A glutamine stands out on one helix of this target, a neutral polar side chain with glutamates and an arginine on one side and a stretch of oily surface on the other. It belongs to a response regulator from Cytophagales that has a CheY-like receiver domain and a helix-turn-helix DNA-binding domain, although the sequence here may cover just one domain.

The target: MNFILIDDEPITLFITKQLFKNVGLSDEVIAFDDPEEALEFLQRHIVSGQVPQVILLDLNMPKISGWDVLMALGPYNEQLKANCLIYLLTSSLDPADIARAKEHPQVKELIHKPLDKHKIKKIQESMGRSR

The starting binder, a 121-residue nanobody: QVQLVESGGGSVQAGGSLRLSCAASGVTGRIFNMGWFRQAPGKQREFVAAIFVAKNDTYYADSVKGRFTITRDNAKNTMYLQMDSLKPEDTAVYYCNALLYPSHPGLGMYWGQGTQVTVSS

Backbone model:
């Protein structure tokens, strides 16, 4: 598995999945609209040695936020750091979120939604550098 | 407040067994998972075993598969790690970890203070 997408907004999730399909990556993305299910999937697969190359993680989710997901992945940083790029997604450029993202060294970048082909290309280039 | 208390650590000769316990108290929400991590002197903390409550799945690091068994008593919020065929390489401080869905929005992560396991040759 190459891309994990976590976003609880149905329209945004649908548009982003279509974007991946349009760039020929639909077989490489697993999408979750429920961060609880996403977290269980991630933790189980990480401990089994099945680490994704990229996590695209929406920050603003009401029950379990993107920050909660980041915190929950913390114990697995050694397994993730070498092989996994984490991108945080936001619909706003809140200075507090920008500052907070910098405090998490496992986070590669905070990206303003929506994703587009250019942003996906830049992510793919970063995946090549992480090898 | 949530507290995790480990017990059962100690000294044993290679080939022996120990059973660790981790009791969770003050839990007002739901447990997502519980697990064990260990840290040997001069090394980074590493994953040992976990139990994922939703599907009751267990997972083990490759270095302990077939020798360690993790179980959970749901009624007591207590997790156990049966450690058999112990090796000197298993010497470490063992930490209990739990991820809980607390009464406030979000998740809570909790760690025990650790219990020493020493395996002599």
């Amino acid at each position: 598995m190459n891309f994990i997408l976590i976003d609880d907004e149905p329209i945004t999730l649908f548009i982003t999945k279509q974007l991946f399909k349009n760039v020929g990556l639909s077989d490489e993305v697993i999408a979750f609209d429920d961060p609880e299910e996403a977290l269980e999937f991630l933790q189980r697969h990480i401990v089994s040695g099945q680490v994704p190359q990229v996590i695209l993680l929406d920050l603003n989710m009401p029950k379990i936020s993107g920050w909660d997901v980041l915190m929950a992945l913390g114990p697995y940083n050694e397994q993730l750091k070498a092989n996994c790029l984490i991108y945080l997604l936001t619909s706003s450029l809140d200075p507090a979120d920008i500052a907070r993202a910098k405090e998490h060294p496992q986070v590669k970048e905070l990206i303003h939604k929506p994703l587009d082909k250019h942003k996906i290309k830049k992510i793919q280039e970063s995946m090549g550098r992480s090898r | 407040q949530v507290q995790l208390v480990e017990s059962g650590g100690g000294s044993v000769q290679a080939g022996g067994s120990l059973r660790l316990s981790c009791a969770a108290s003050g839990v007002t929400g739901r447990i997502f998972n519980m697990g064990w991590f260990r840290q040997a002197p001069g090394k980074q903390r590493e994953f040992v075993a976990a139990i994922f409550v939703a599907k009751n799945d267990t997972y083990y690091a490759d270095s302990v598969k077939g020798r360690f068994t993790i179980t959970r008593d749901n009624a007591k919020n207590t997790m156990y790690l049966q450690m058999d065929s112990l090796k000197p390489e298993d010497t470490a401080v063992y930490y209990c970890n739990a991820l809980l869905y607390p009464s406030h929005p979000g998740l809570g992560m909790y760690w025990g203070q650790g219990t020493q396991v020493t395996v002599s040759s």

None of these binders has been made or tested, and both the structures and the binding effects are computed. Numbering runs straight along each chain, with no antibody scheme. Every substitution is in the binder, and each variant is compared with the template, the best design up to that point.

At the start, the binder's CDR1 and CDR2 face the helix carrying that glutamine, Gln43, along with Glu36, Glu40 and Arg44. CDR3 lies across the target's Lys63, Ile64, Asp68, Met71 and Ala72, while framework aromatics cover its Val47, Pro75 and Tyr76.

True or false: relative to the starting design, L107M in CDR3 would favor binding to the target.

Prediction: False; binding would be about the same. The binder's leucine rests against the target's Asp68. Methionine, longer and more flexible, also reaches Leu39 and Ile64, and its backbone hydrogen bonds to Asp68. The extra contacts bring no clear benefit, so the leucine stays.

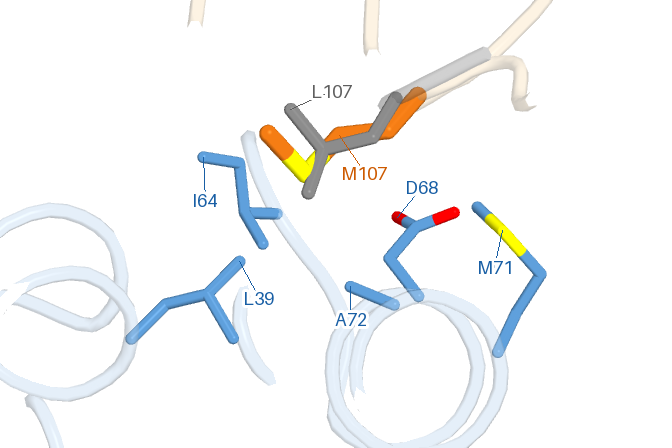
L107M near the target's Leu39, Ile64 and Asp68, with the old side chain in gray, the new one in orange and target residues in blue. Here and below, any dashes link polar atoms that lie close in one sampled model; only those that persist from model to model count as bonds in the text.

Does A54Y in CDR2 help or hurt?

Prediction: Neither. Alanine only grazes the target's Glu40, and the much larger tyrosine does no more, which suggests that the ring has little to lie against. Elsewhere, the binder's Tyr101 meets the target's Glu36, while the binder's Asp57 moves near the like charge of Glu40. The template is unchanged.

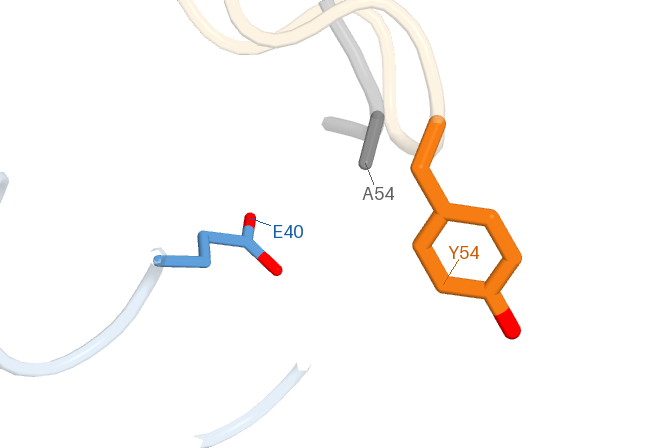
A54Y beside the target's Glu40.

How does Y101R in CDR3 change affinity for the target?

Prediction: Probably raises it. Tyrosine lies against the target's Ile64. Arginine keeps that contact and adds a salt bridge to Glu36, so its long stem and charged tip seem well suited to a spot where oily and acidic residues meet. The binder's Lys55 also no longer sits close to the target's positive Arg44. This variant becomes the template.

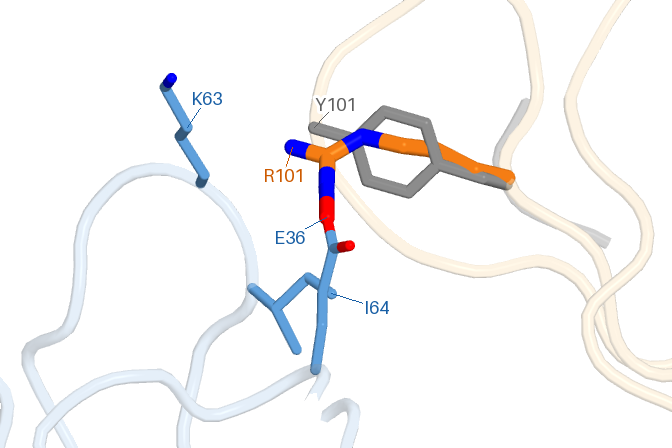
Y101R with the target's Glu36, Lys63 and Ile64.

Tighter or looser binding after F32W in CDR1 together with L107F?

Prediction: Looser. Tryptophan keeps the phenylalanine's contact with the target's Glu36, adds Leu39 and hydrogen bonds to Glu40. At position 107, the new ring stays on Asp68 but trades Ile64 for Met71. Meanwhile the binder's Arg30 loses its salt bridge to Glu36, and its Tyr59 leaves the target's Arg44. The bulkier pair may displace useful neighbors, though neither substitution can be blamed alone. Both are dropped.

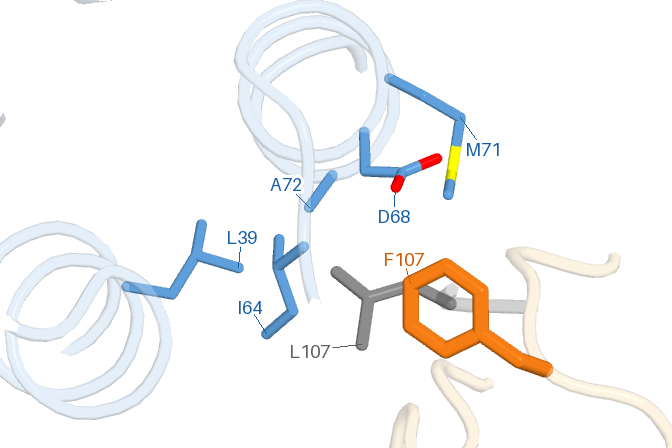
L107F among the target's Ile64, Asp68 and Met71.

True or false: M109Q in CDR3 would strengthen binding.

Prediction: False; it would weaken it. Methionine sits on the target's Met71 and Pro75. Glutamine touches both and adds a hydrogen bond to the Met71 backbone, while the binder's Leu99 loses the target's Leu39. One hydrogen bond probably does not repay the cost of putting a polar amide on this greasy patch. Methionine stays.

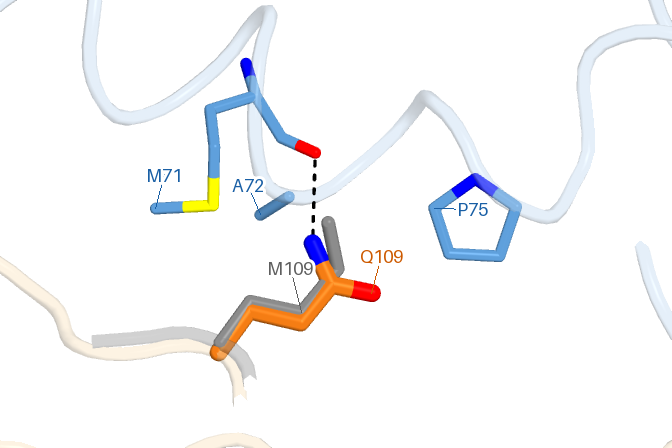
M109Q against the target's Met71, Ala72 and Pro75.

Does pairing A54P with L107F help or hurt?

Prediction: Hurts, badly. In the template, Ala54 skims the target's Glu40 and Arg44, and Leu107 lies on Ile64 and Asp68. The variant cannot be placed reliably on the target, so there are no new contacts to read. Proline restricts the backbone and might distort CDR2, but L107F was also part of the earlier setback, and the blame cannot be divided. Neither is kept.

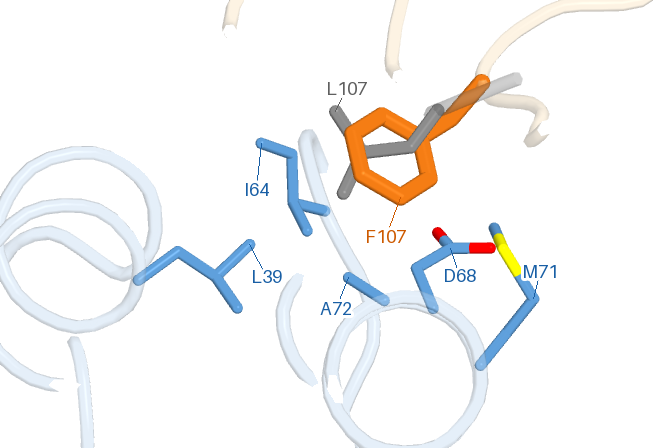
L107F with the target's Leu39, Ile64, Asp68 and Met71.

How do F52L and Y59H in CDR2, combined with L107M, change affinity?

Prediction: Probably lower it sharply. The template's Phe52 covers the target's Gln43 and Arg44, its Tyr59 covers Arg44, Val47 and Ser48, and its Leu107 touches Ile64 and Asp68. With all three replaced, the model finds no trustworthy binding arrangement. L107M alone was harmless in the starting design, so suspicion falls on shrinking the two CDR2 aromatics. The template stands.

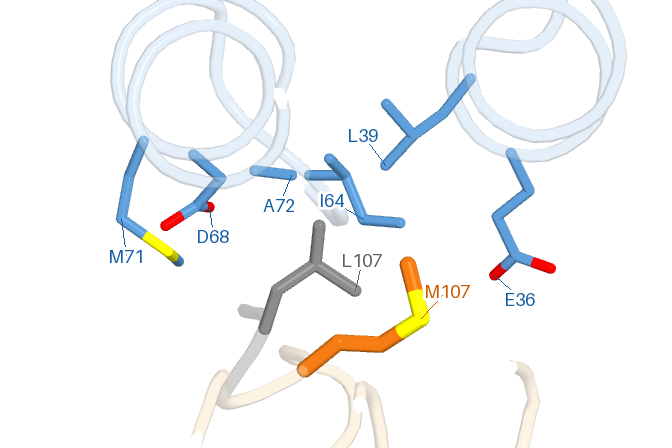
L107M near the target's Leu39, Ile64 and Asp68, with the variant laid onto the earlier design's pose.

Tighter or looser after R30E in CDR1?

Prediction: Looser. In this template, arginine forms salt bridges with the target's Glu36 and Glu40. Glutamate makes no lasting contact, and the binder's Arg101 also slips off the target's Ile64. The likely cause is simple: attraction to an acidic patch has given way to repulsion. Arginine is retained.

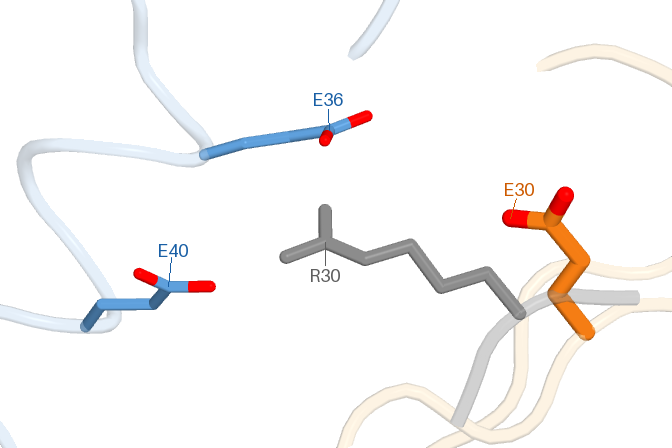
R30E facing the target's Glu36 and Glu40.

True or false: G106R in CDR3 would improve on the template's binding.

Prediction: False; it would disfavor binding. Glycine makes a backbone-to-backbone hydrogen bond with the target's Lys63. Arginine loses that bond and only brushes the lysine. The loop may need glycine's flexibility to make this approach, and a positive charge beside a lysine is unlikely to compensate. Glycine stays.

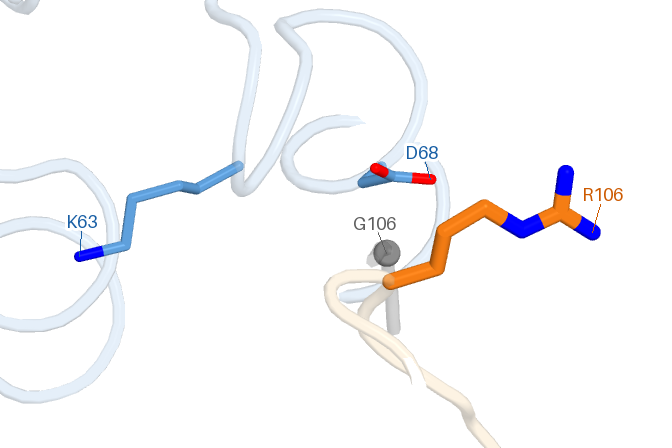
G106R near the target's Lys63 and Asp68.

Does N33Q in CDR1 help or hurt?

Prediction: Helps. Both amides hydrogen bond to the target's Gln43, so the direct contact does not explain the gain. Glutamine is one carbon longer and may let the surfaces settle differently: the binder's Phe47 now meets the target's Tyr76, and its Phe52 meets Glu40. The gain comes despite the binder's Asp57 nearing Glu40 and its Leu99 leaving Leu39. N33Q joins the template.

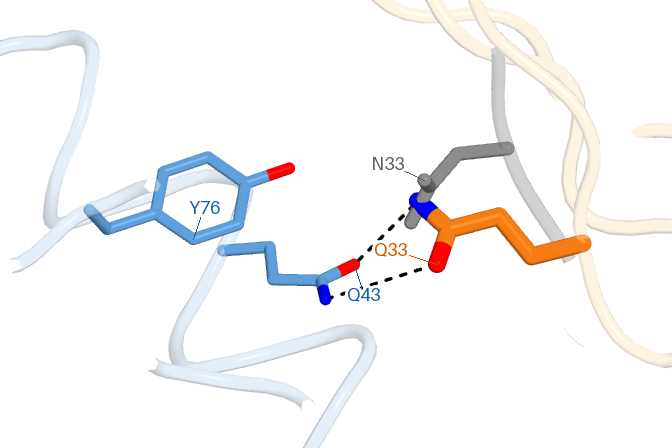
N33Q with the target's Gln43 and Tyr76.

What does Y59V do to affinity for the target?

Prediction: Probably lowers it. Tyrosine lies on the target's Arg44 and Val47 and hydrogen bonds to the Arg44 backbone. Valine holds on to Val47 alone, apparently too short to reach the arginine and with no polar group to offer. Tyrosine stays.

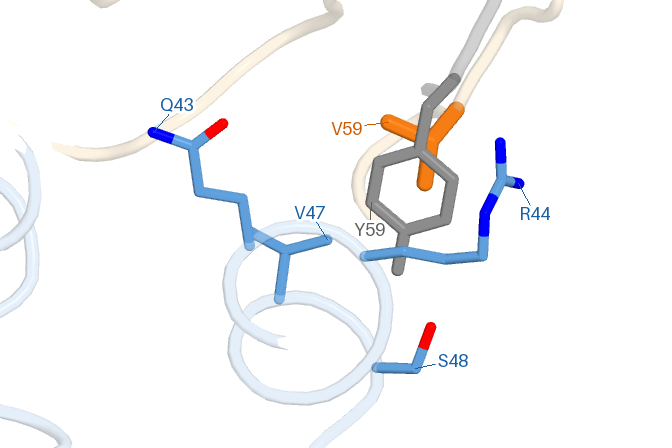
Y59V beside the target's Arg44 and Val47.

Tighter or looser after Y59W with G106N?

Prediction: Neither, really. Tryptophan still covers the target's Arg44 but gives up Val47 and the hydrogen bond. Asparagine loses glycine's backbone bond to the target's Lys63, although the binder's Arg101 now bonds to that backbone instead, perhaps softening the loss. The binder's Leu99 gains the target's Met71, while its Phe37 and Phe47 leave Tyr76. Gains and losses may cancel, and neither substitution is adopted.

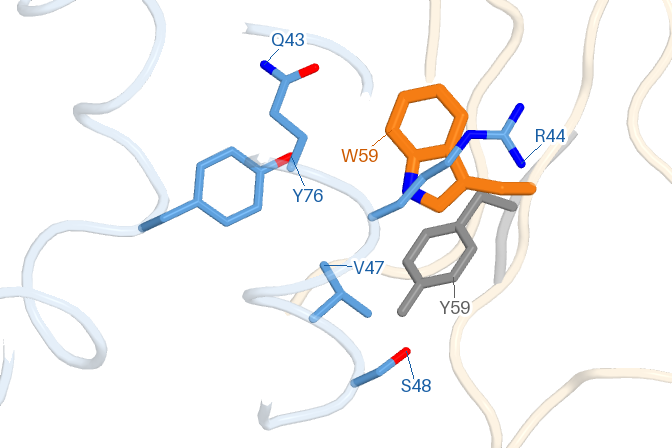
Y59W near the target's Gln43, Arg44 and Val47.

True or false: P105S plus G108R, both in CDR3, would favor binding.

Prediction: True. Proline hardly reaches the target's Pro62 and Lys63, whereas serine settles against Lys63. Position 108 only grazes the target's Met71, as either glycine or arginine, and the binder's Leu99 gains contact with that methionine. A change in the loop's shape is a plausible reason, but the credit belongs to the pair. Both enter the template.

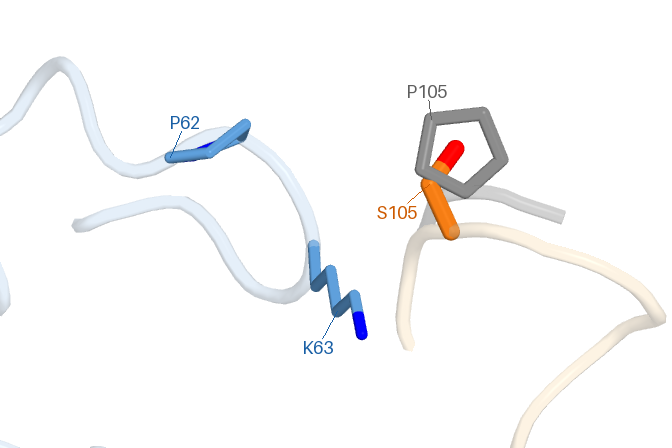
P105S next to the target's Pro62 and Lys63.

Do F32L, A50S and F52W together help or hurt?

Prediction: They help. At position 32, leucine keeps the target's Glu36 but lets go of Leu39. Tryptophan at 52 picks up Leu39, keeps the phenylalanine's contacts with Glu40 and Gln43, and hydrogen bonds to Gln43. Serine at 50, in CDR2, also bonds to Gln43, where alanine had no steady partner.

The binder's Leu107 gains a backbone hydrogen bond to the target's Asp68, while its Leu99 leaves Met71. Salt bridges from the binder's Lys55 to Glu40 and from its Asp57 to Arg44 disappear. A better fit around Gln43 may outweigh these losses, though no single substitution is isolated. All three are carried forward.

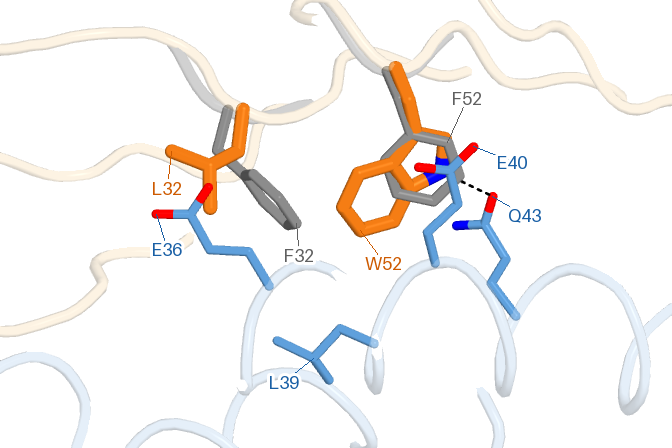
F52W and F32L along the target's Glu36, Leu39, Glu40 and Gln43.

How does D57R in CDR2 change affinity?

Prediction: Probably leaves it unchanged. Aspartate sits against the target's Glu40, like charge to like charge, and arginine turns that into a salt bridge. This looks like an obvious repair, and the contacts do not explain why it gains nothing. Aspartate stays.

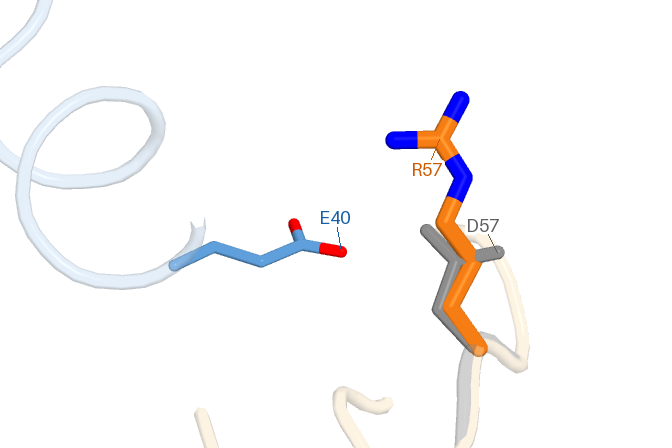
D57R beside the target's Glu40.

The best design overall carries F32L, N33Q, A50S, F52W, Y101R, P105S and G108R. It is predicted to bind far better than the start, with a confidently modeled interface.

Its sequence: QVQLVESGGGSVQAGGSLRLSCAASGVTGRILQMGWFRQAPGKQREFVASIWVAKNDTYYADSVKGRFTITRDNAKNTMYLQMDSLKPEDTAVYYCNALLRPSHSGLRMYWGQGTQVTVSS

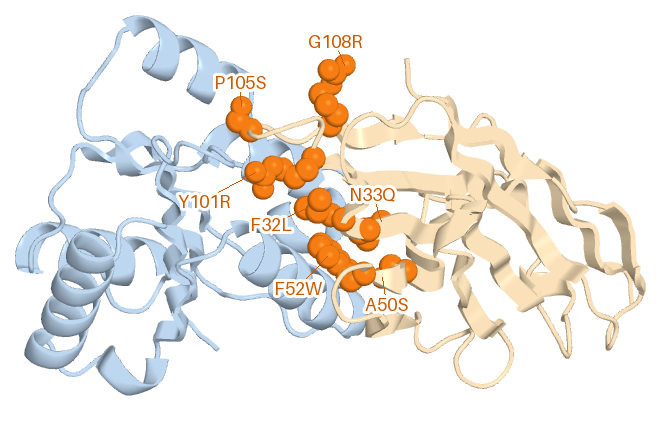
The final complex, with the target in pale blue, the binder in pale orange and the side chains that differ from the start as orange spheres.

So what does this target want? The predictions favor positive charge facing its Glu36, supplied by the binder's Arg30 and Arg101, and hydrogen-bonding partners around its Gln43, supplied by Gln33, Ser50 and Trp52. They favor large aromatics at binder positions 52 and 59, lying along the same helix. Oily side chains suit the rest: the binder's Leu107 on Ile64, Met109 on Met71 and Pro75, and the framework rings on Val47, Pro75 and Tyr76. Glycine at 106 preserves the backbone bond to the target's Lys63.

The predictions argue against an acid at binder position 30, a small side chain at 59, arginine at 106 and a polar amide at 109. Proline at 54, leucine at 52 and phenylalanine at 107 are suspect, though seen only in combinations. An extra hydrogen bond or salt bridge does not by itself promise better predicted binding.